# A minibinder for a coral Golgi-associated pathogenesis-related protein

A loop phenylalanine stood out at this site, with side chains from several binder helices gathered around its ring. It belonged to the target, Golgi-associated plant pathogenesis-related protein 1-like isoform X1 from Orbicella faveolata. All structures and outcomes here are in silico predictions, computed by a model rather than measured.

Target sequence: MARAKSSNGSVYVVARYRPAGNDLNAFKGNVLPKGQVPTGEKQQMPEKTSPQGENVVKMQDSFIPHDSFIDAVLKAHNELRALHGVPSLKWSAALSKEAQAWAEKLSRNGELRHAHKEERKFKGENICRMSNHYDVTDAVRIWYSEINSYKYHSPGFSFDTGHFTQIVWRDTTEVGVGTCKSRDGSLTYIVARYNPAGNVLKKFHENVLNTNSRS

Starting binder, 72 residues: QEDFTPEEAEALFEEFLQAKREDPNLNYEQLKKKFTEEQRKALRRYILEYMPPIEDFDEDNEEDFFSAILGQ

Here is the predicted structure of the unmutated complex.
Amino acid sequence: MARAKSSNGSVYVVARYRPAGNDLNAFKGNVLPKGQVPTGEKQQMPEKTSPQGENVVKMQDSFIPHDSFIDAVLKAHNELRALHGVPSLKWSAALSKEAQAWAEKLSRNGELRHAHKEERKFKGENICRMSNHYDVTDAVRIWYSEINSYKYHSPGFSFDTGHFTQIVWRDTTEVGVGTCKSRDGSLTYIVARYNPAGNVLKKFHENVLNTNSRS
Amino acid sequence: QEDFTPEEAEALFEEFLQAKREDPNLNYEQLKKKFTEEQRKALRRYILEYMPPIEDFDEDNEEDFFSAILGQ
Repeated sequence: MARAKSSNGSVYVVARYRPAGNDLNAFKGNVLPKGQVPTGEKQQMPEKTSPQGENVVKMQDSFIPHDSFIDAVLKAHNELRALHGVPSLKWSAALSKEAQAWAEKLSRNGELRHAHKEERKFKGENICRMSNHYDVTDAVRIWYSEINSYKYHSPGFSFDTGHFTQIVWRDTTEVGVGTCKSRDGSLTYIVARYNPAGNVLKKFHENVLNTNSRS
Repeated sequence: QEDFTPEEAEALFEEFLQAKREDPNLNYEQLKKKFTEEQRKALRRYILEYMPPIEDFDEDNEEDFFSAILGQ
């Protein structure tokens, strides 16, 4: 009926055009529930860096995300992948470093576009830009919500489903994510890279499985 | 114009989406009748930059590209 304009009162995630995938289709009623708050906002961890050594690497030319970020990325993907009966992804530091570099370039240029296939070394890629109210878990949920448009009886690519199909792509084994805030700090660019790449033509049937036991 | 601004390319993409809504069976031959060669080049460039990557098609072949995104 109406477009999925949020009447929830607070959230309009991205500007009007949404040139990257999330707004090429209106989400119909079956959107994922919004997380009330990202789980990471509860301060359950005694936040001490450095003493354990693993977090001592400074943010020089190397990007090393915190374990809590890695865990959030993997949990968000792998809970969804389990619904589709496909194996869990593993973290790739190499993919994360590449994704981080791309996120930083997008932020510097104020643009939201996919890396050319050679620049991303033929890896799969999901991107978005979000306001400060959202984190990586929300990005994954928004990407996955394209499931509402996917037609399992006619497997294949569509503008409305390409982020979802990459998330649940059976043959993909690794993921790495990078993030960078905009210059004014109001938005966060999020880049996820996947290996092997998903969205391979003619392989959607065997790689995008329907959810288990819903028949 | 042979070079489209980002705003013009986006508007062109909206025209393409509208054409697809009006004809769910839109194919490459019909696409060539609706869009000039320059418009199709601009569409292809825009799509490759903004939509999730697709693998295993010949990006340099215009028919293969548009057949892939139209849902061969």

The residue was the target's Phe159, surrounded by the binder's Phe13, Phe16, Leu17, Ile47, Met51 and Ile69. After its third helix, the binder ran across the target as a loop, with Glu55 forming a salt bridge to the target's Arg120 and backbone hydrogen bonds to Asn199 and Leu201. A script chose changes to the binder, and each round was built on and compared with the working design, the best up to that point.

## Round 1: proline 52 to glutamate

Changing proline 52 to glutamate was predicted to destabilize the complex severely. The loop proline had rested against the target's Gly162 and His163. Glutamate kept these contacts and added a hydrogen bond to His163, but the binder shifted position. The new bond probably could not make up for losing a compact ring that restrains the backbone.

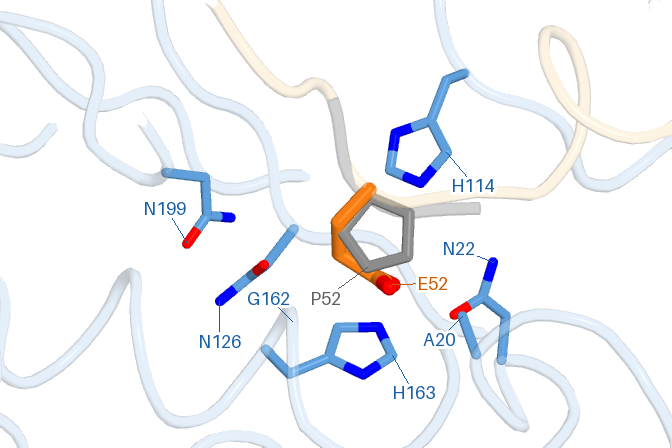
Proline 52 to glutamate near the target's Gly162 and His163, with the old side chain gray, the new one orange and target residues blue. Throughout, dashed lines are the polar contacts of just the one model drawn; a bond that most other predictions lack is treated as absent in the text.

## Round 2: glutamate 59 to phenylalanine

With glutamate 59 changed to phenylalanine, the design scored below the working design. Further along the loop, Glu59 had lain against the target's Lys117, whereas the ring found no lasting partner. An acid presumably suited the lysine's positive charge better.

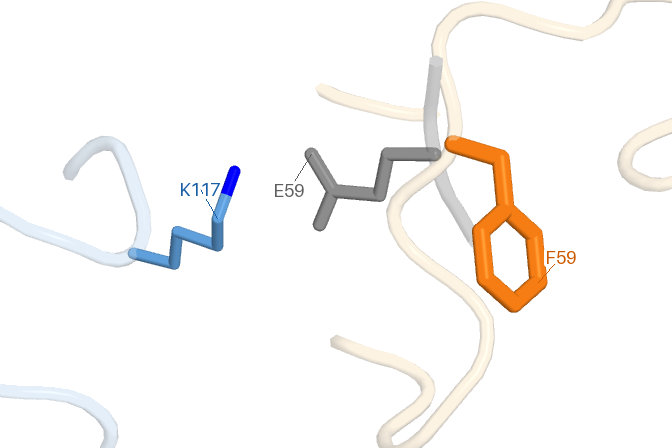
Glutamate 59 to phenylalanine, with the target's Lys117.

## Round 3: glutamate 10 to methionine, phenylalanine 13 to isoleucine, phenylalanine 57 to glutamate

Together, glutamate 10 to methionine, phenylalanine 13 to isoleucine and phenylalanine 57 to glutamate ranked far lower, and the binder could no longer be placed reliably. Glu10 in the first helix had made no consistent contact, but Phe13 had met the target's Phe159, and Phe57 in the loop its Leu201. Disturbing both hydrophobic contacts was a plausible cause, although no single change could be blamed.

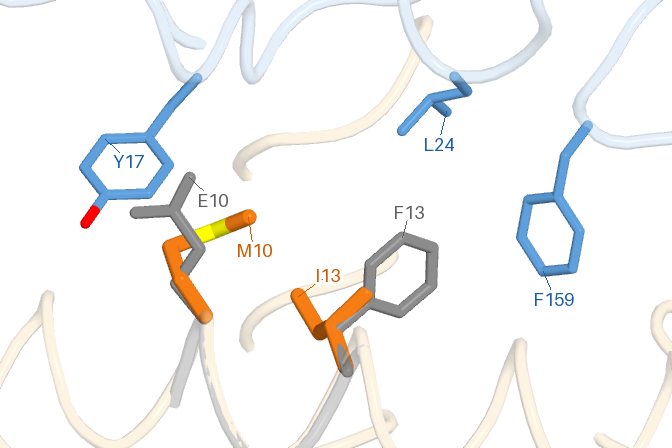
Glutamate 10 to methionine and phenylalanine 13 to isoleucine, overlaid on the earlier pose near the target's Tyr17, Leu24 and Phe159.

## Round 4: methionine 51 to phenylalanine

Changing methionine 51 to phenylalanine was predicted to stabilize the complex, and the variant became the working design. At the start of the loop, methionine had touched the target's Phe157 and Phe159 while its backbone bonded to His114. Phenylalanine kept that hydrogen bond and the Phe159 contact but gave up Phe157. A rigid aromatic ring may have fitted against Phe159 better than a flexible chain did.

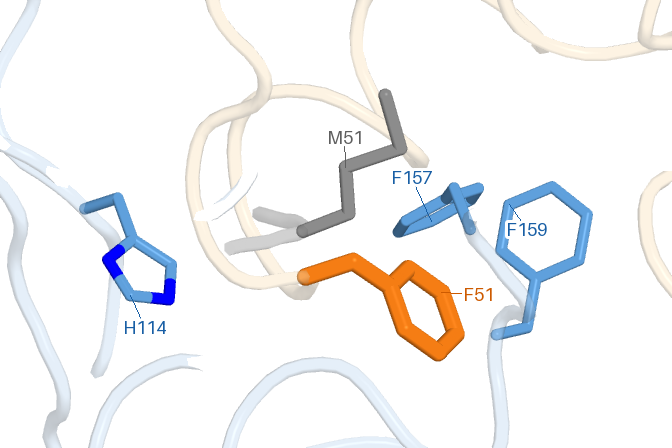
Methionine 51 to phenylalanine among the target's His114, Phe157 and Phe159.

## Round 5: leucine 48 to glutamine, glutamate 59 to alanine, isoleucine 69 to methionine

The combination of leucine 48 to glutamine, glutamate 59 to alanine and isoleucine 69 to methionine ranked lower. Position 48, in the third helix, only grazed the target's His114 before and after. Met69, in the fourth helix, reached Phe157 as well as Phe159, but Ala59 lost Lys117. The binder's Asp56 also moved from the target's Val200 to Leu201, which Phe57 no longer touched. The losses may have outweighed the added packing.

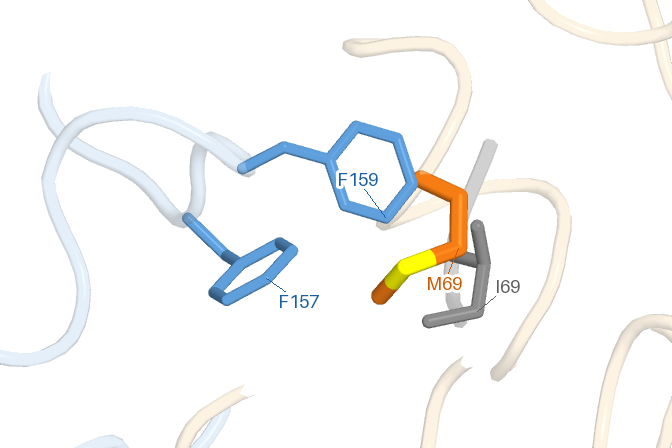
Isoleucine 69 to methionine beside the target's Phe157 and Phe159.

## Round 6: glutamate 59 to methionine

The variant with glutamate 59 changed to methionine was predicted to bind worse. Methionine merely brushed the target's Lys117, where glutamate had settled against it. Since the two are similar in length, the missing charge was the likely reason, as in round 2.

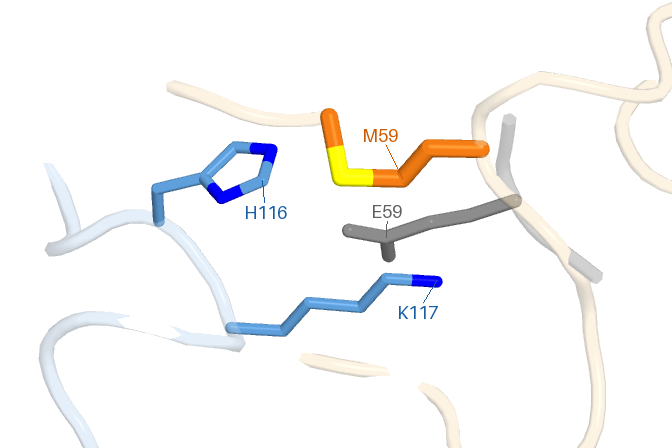
Glutamate 59 to methionine near the target's His116 and Lys117.

## Round 7: glutamate 10 to leucine

Changing glutamate 10 to leucine left the ranking about the same. Leucine reached from the first helix to the target's Tyr17, where glutamate had no regular partner. This extra hydrophobic contact brought no evident benefit and was not kept.

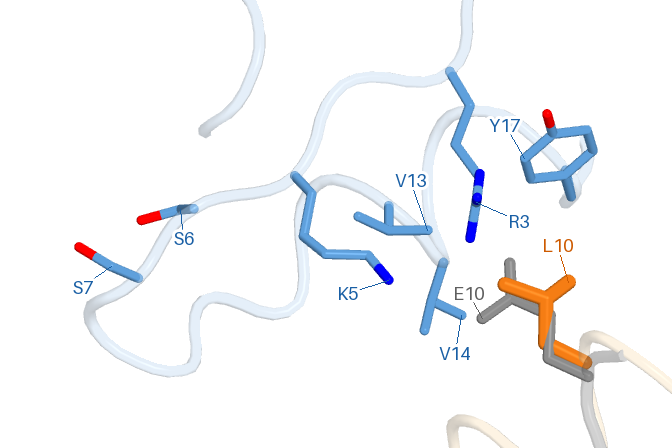
Glutamate 10 to leucine near the target's Val13, Val14 and Tyr17.

## Round 8: tyrosine 50 to asparagine

The design with tyrosine 50 changed to asparagine scored above the working design and replaced it. By this stage Tyr50, at the end of the third helix, only skimmed the target's Leu112 and His114. Asparagine touched these and Asn22 just as lightly, so the contacts did not explain the gain. A small polar residue may simply have been easier to accommodate than a loosely packed ring.

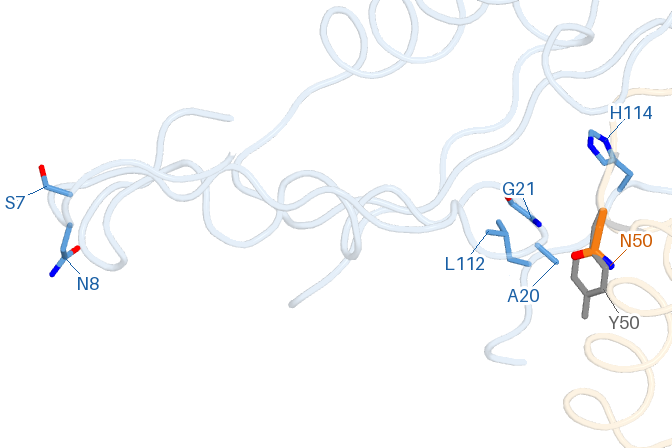
Tyrosine 50 to asparagine near the target's Leu112 and His114.

## Round 9: proline 6 to lysine

Changing proline 6 to lysine made no appreciable difference to predicted binding and was not retained. Proline, early in the first helix, had no stable contact, and lysine only just reached the target's Leu112.

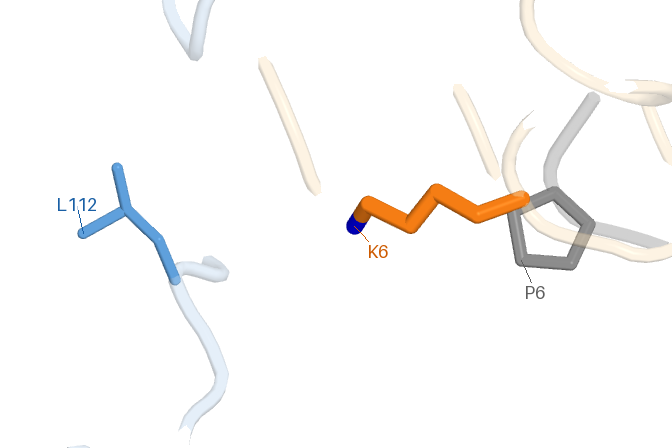
Proline 6 to lysine, with the target's Leu112.

## Round 10: proline 53 to leucine

With proline 53 changed to leucine, the design was predicted to bind far worse. The loop proline had sat against the target's Arg120 and Glu125, its backbone bonded to Asn199. Leucine went to Phe157 and Leu201 instead, and the pose moved. The binder's Glu49 lost Arg113 and its backbone bond to His114, while Pro52 left His163. New contacts elsewhere did not compensate, suggesting that proline had kept the loop aligned.

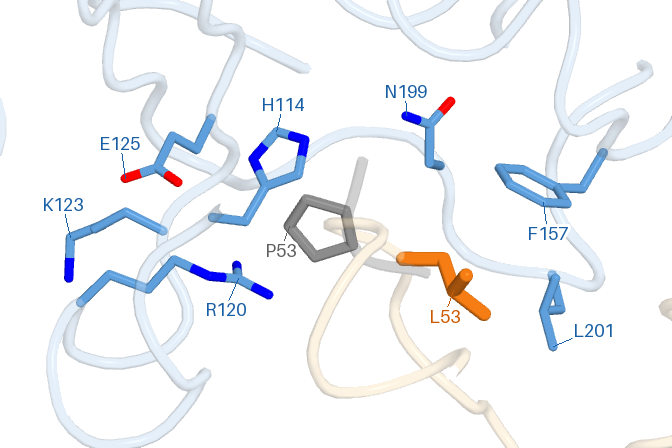
Proline 53 to leucine among the target's Arg120, Glu125, Phe157, Asn199 and Leu201.

## Round 11: proline 52 to tyrosine

Changing proline 52 to tyrosine put the design far below the working design. Tyrosine kept the target's Gly162 but lost His163. The backbone bond from the binder's Pro53 to Asn199 disappeared, as did a salt bridge from its Asp60 to Lys117. Both an acid and an aromatic had now fared badly here, pointing to proline's size and rigidity.

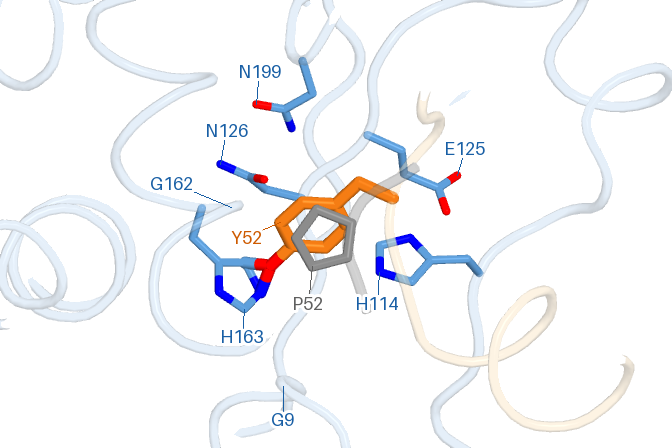
Proline 52 to tyrosine near the target's Gly162, His163 and Asn199.

## Round 12: phenylalanine 13 to methionine, phenylalanine 51 to isoleucine, proline 53 to valine

Made together, phenylalanine 13 to methionine, phenylalanine 51 to isoleucine and proline 53 to valine were predicted to destabilize the complex greatly. Met13 and Ile51 still met the target's Phe159, and Ile51 added Tyr17. Val53, however, traded Arg120, Glu125 and Asn199 for Phe157 and Leu201. The binder shifted, and its Glu49 again lost the bond to His114. The resemblance to round 10 implicated position 53, without clearing the other changes.

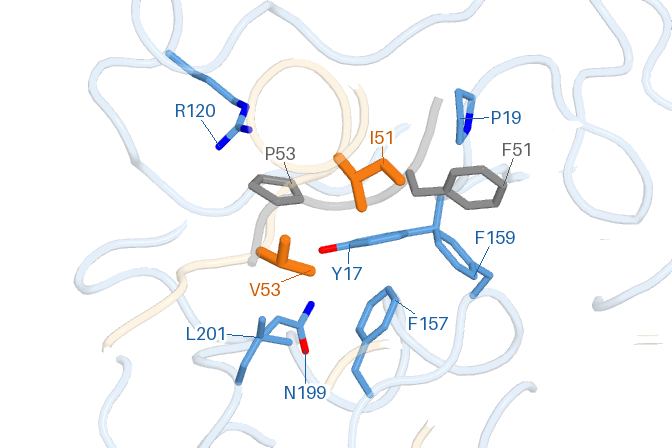
Proline 53 to valine and phenylalanine 51 to isoleucine near the target's Tyr17, Phe157, Phe159 and Leu201.

## Round 13: glutamate 49 to aspartate

The glutamate 49 to aspartate variant scored about level and was set aside. Both acids, in the third helix, lay against the target's Arg113 and bonded backbone to backbone with His114, an interaction that need not depend on side-chain length.

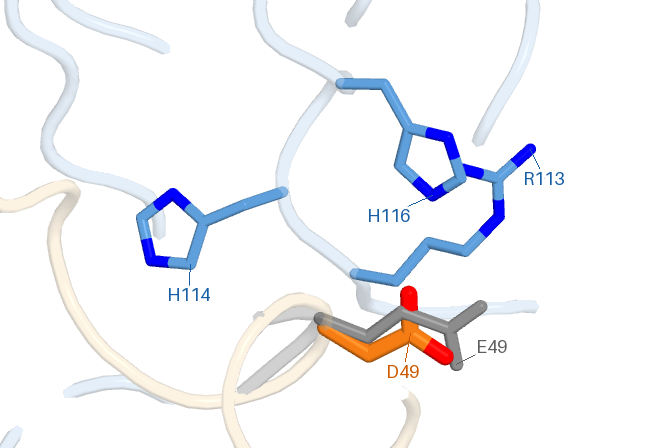
Glutamate 49 to aspartate beside the target's Arg113 and His114.

## Round 14: glutamate 14 to glutamine

Predicted binding was essentially unchanged by glutamate 14 to glutamine, so the working design stood. Glutamate, in the first helix, had only a faint contact with the target's Tyr17, and its loss apparently cost little.

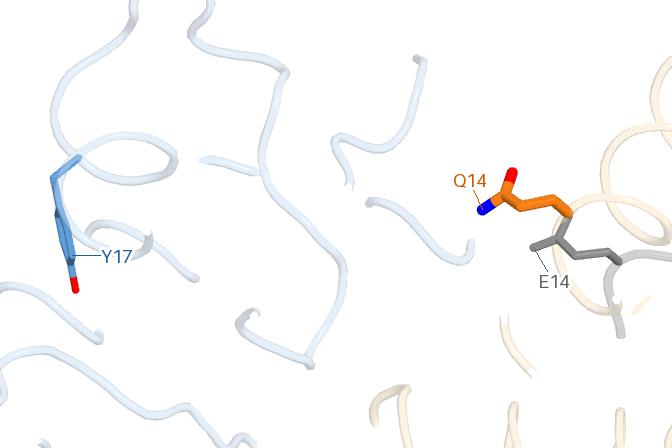
Glutamate 14 to glutamine, with the target's Tyr17.

## Round 15: glutamate 14 to leucine, phenylalanine 51 to tyrosine, glutamate 59 to aspartate

A variant combining glutamate 14 to leucine, phenylalanine 51 to tyrosine and glutamate 59 to aspartate ranked lower. Leu14 lost the faint touch on the target's Tyr17. Tyr51 stayed on Phe159 and added a hydrogen bond to the backbone of Pro19, while Asp59 preserved the salt bridge that Glu59 by then made with Lys117. These contacts offered no clear reason for the decline.

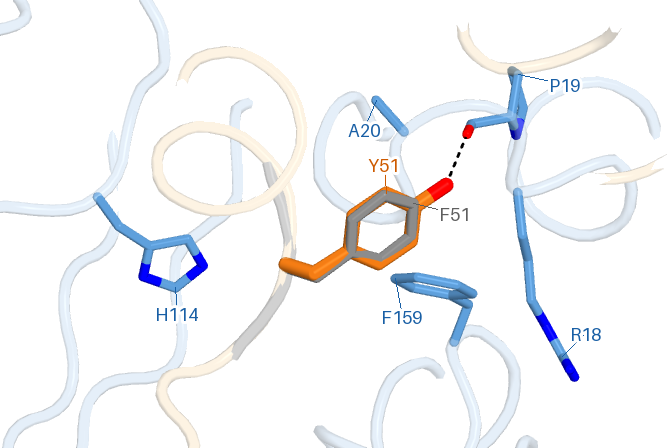
Phenylalanine 51 to tyrosine near the target's Pro19 and Phe159.

## Round 16: glutamate 15 to arginine

Changing glutamate 15 to arginine left the design ranked much as before, and it was not adopted. Neither side chain engaged the target from this spot in the first helix, which probably explained why reversing the charge was tolerated.

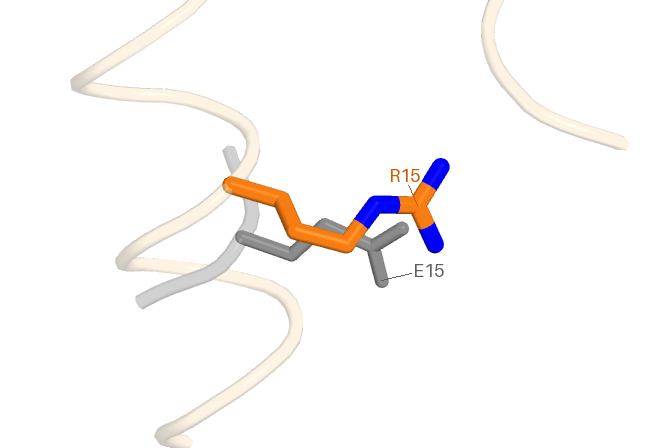
Glutamate 15 to arginine, with no target residue close enough to draw.

## Round 17: leucine 48 to isoleucine, phenylalanine 51 to leucine, glutamate 59 to aspartate

With leucine 48 to isoleucine, phenylalanine 51 to leucine and glutamate 59 to aspartate, the design scored far below the working design. Ile48 still grazed the target's His114, and Leu51 touched Phe159 and bonded to His114 through its backbone. But the pose shifted, the binder's Ile47 left Phe159, and neither Asp59 nor Asp60 formed a salt bridge with Lys117. Individually conservative changes seemed to have loosened both regions, though their shares could not be separated.

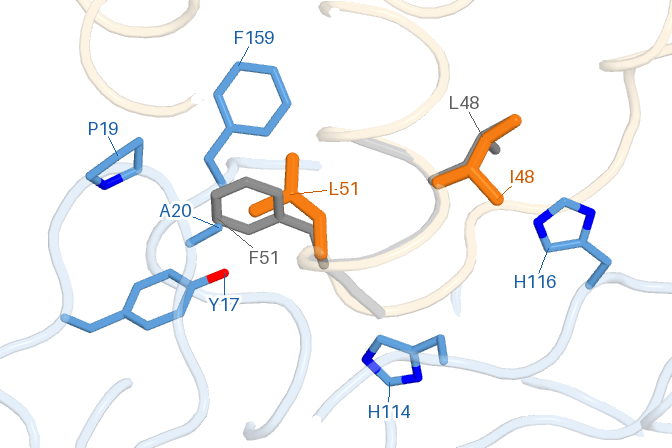
Phenylalanine 51 to leucine and leucine 48 to isoleucine near the target's His114 and Phe159.

## Round 18: glutamate 14 to glutamine, aspartate 56 to glycine, phenylalanine 57 to methionine

Combining glutamate 14 to glutamine, aspartate 56 to glycine and phenylalanine 57 to methionine gave a design predicted to bind better, and all three were kept. Gln14 again lost the target's Tyr17. Where Asp56 had rested on Val200, glycine only brushed Val200 and Leu201, and Met57 took over the contact with Leu201. Because Gln14 alone had been neutral, the gain probably came from one or both loop changes. Removing a charge beside hydrophobic residues or freeing the backbone might have helped, but the contacts did not settle this.

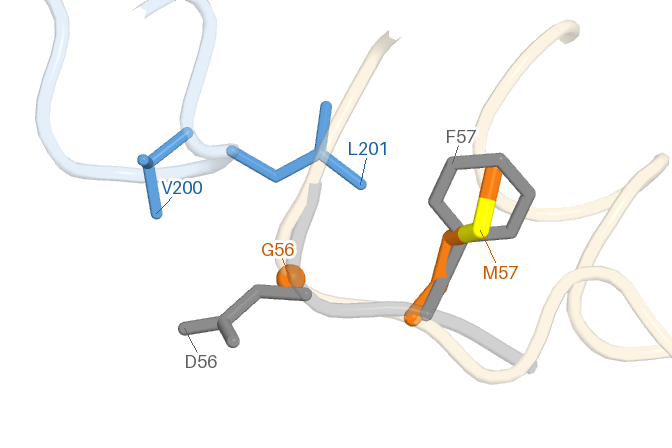
Aspartate 56 to glycine and phenylalanine 57 to methionine beside the target's Val200 and Leu201.

## The final design

The round 18 design was the best overall and ranked far higher than the start, with a confidently predicted interface. It carried glutamate 14 to glutamine, tyrosine 50 to asparagine, methionine 51 to phenylalanine, aspartate 56 to glycine and phenylalanine 57 to methionine.

Final sequence: QEDFTPEEAEALFQEFLQAKREDPNLNYEQLKKKFTEEQRKALRRYILENFPPIEGMDEDNEEDFFSAILGQ

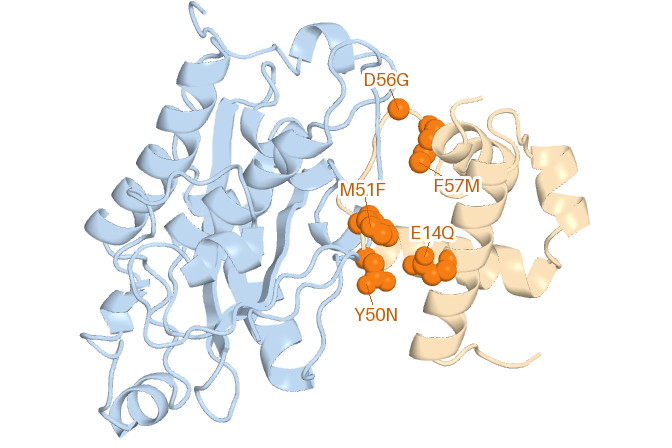
The final complex, with the target pale blue, the binder pale orange and side chains that differ from the start as orange spheres.

## What the target wants from a binder

The predictions favored a hydrophobic enclosure for the target's Phe159, supplied by the binder's Phe13, Phe16, Leu17, Ile47, Phe51 and Ile69. At position 51, phenylalanine outranked methionine, while isoleucine, leucine and tyrosine appeared only in lower-ranking combinations.

They also favored keeping the binder's Pro52 against the target's Gly162 and His163, and Pro53 against Arg120 and Glu125. Beyond these, hydrophobic Ile54 and Met57 covered the target's Leu201, and acids met its basic residues: Glu55 at Arg120, and Glu59 and Asp60 at Lys117. Backbone bonds from the binder's positions 49 and 55 persisted in the final design, although Ile54 and Glu55 were never varied. Small, polar asparagine was preferred to tyrosine at position 50.

The changes to avoid, on these predictions, were replacing either loop proline, removing the acid at position 59, and weakening the packing on the target's Phe159 and Leu201 together. Single changes at binder positions 6, 10, 14 and 15 mattered little, and an added hydrogen bond or hydrophobic contact did not make up for a displaced loop.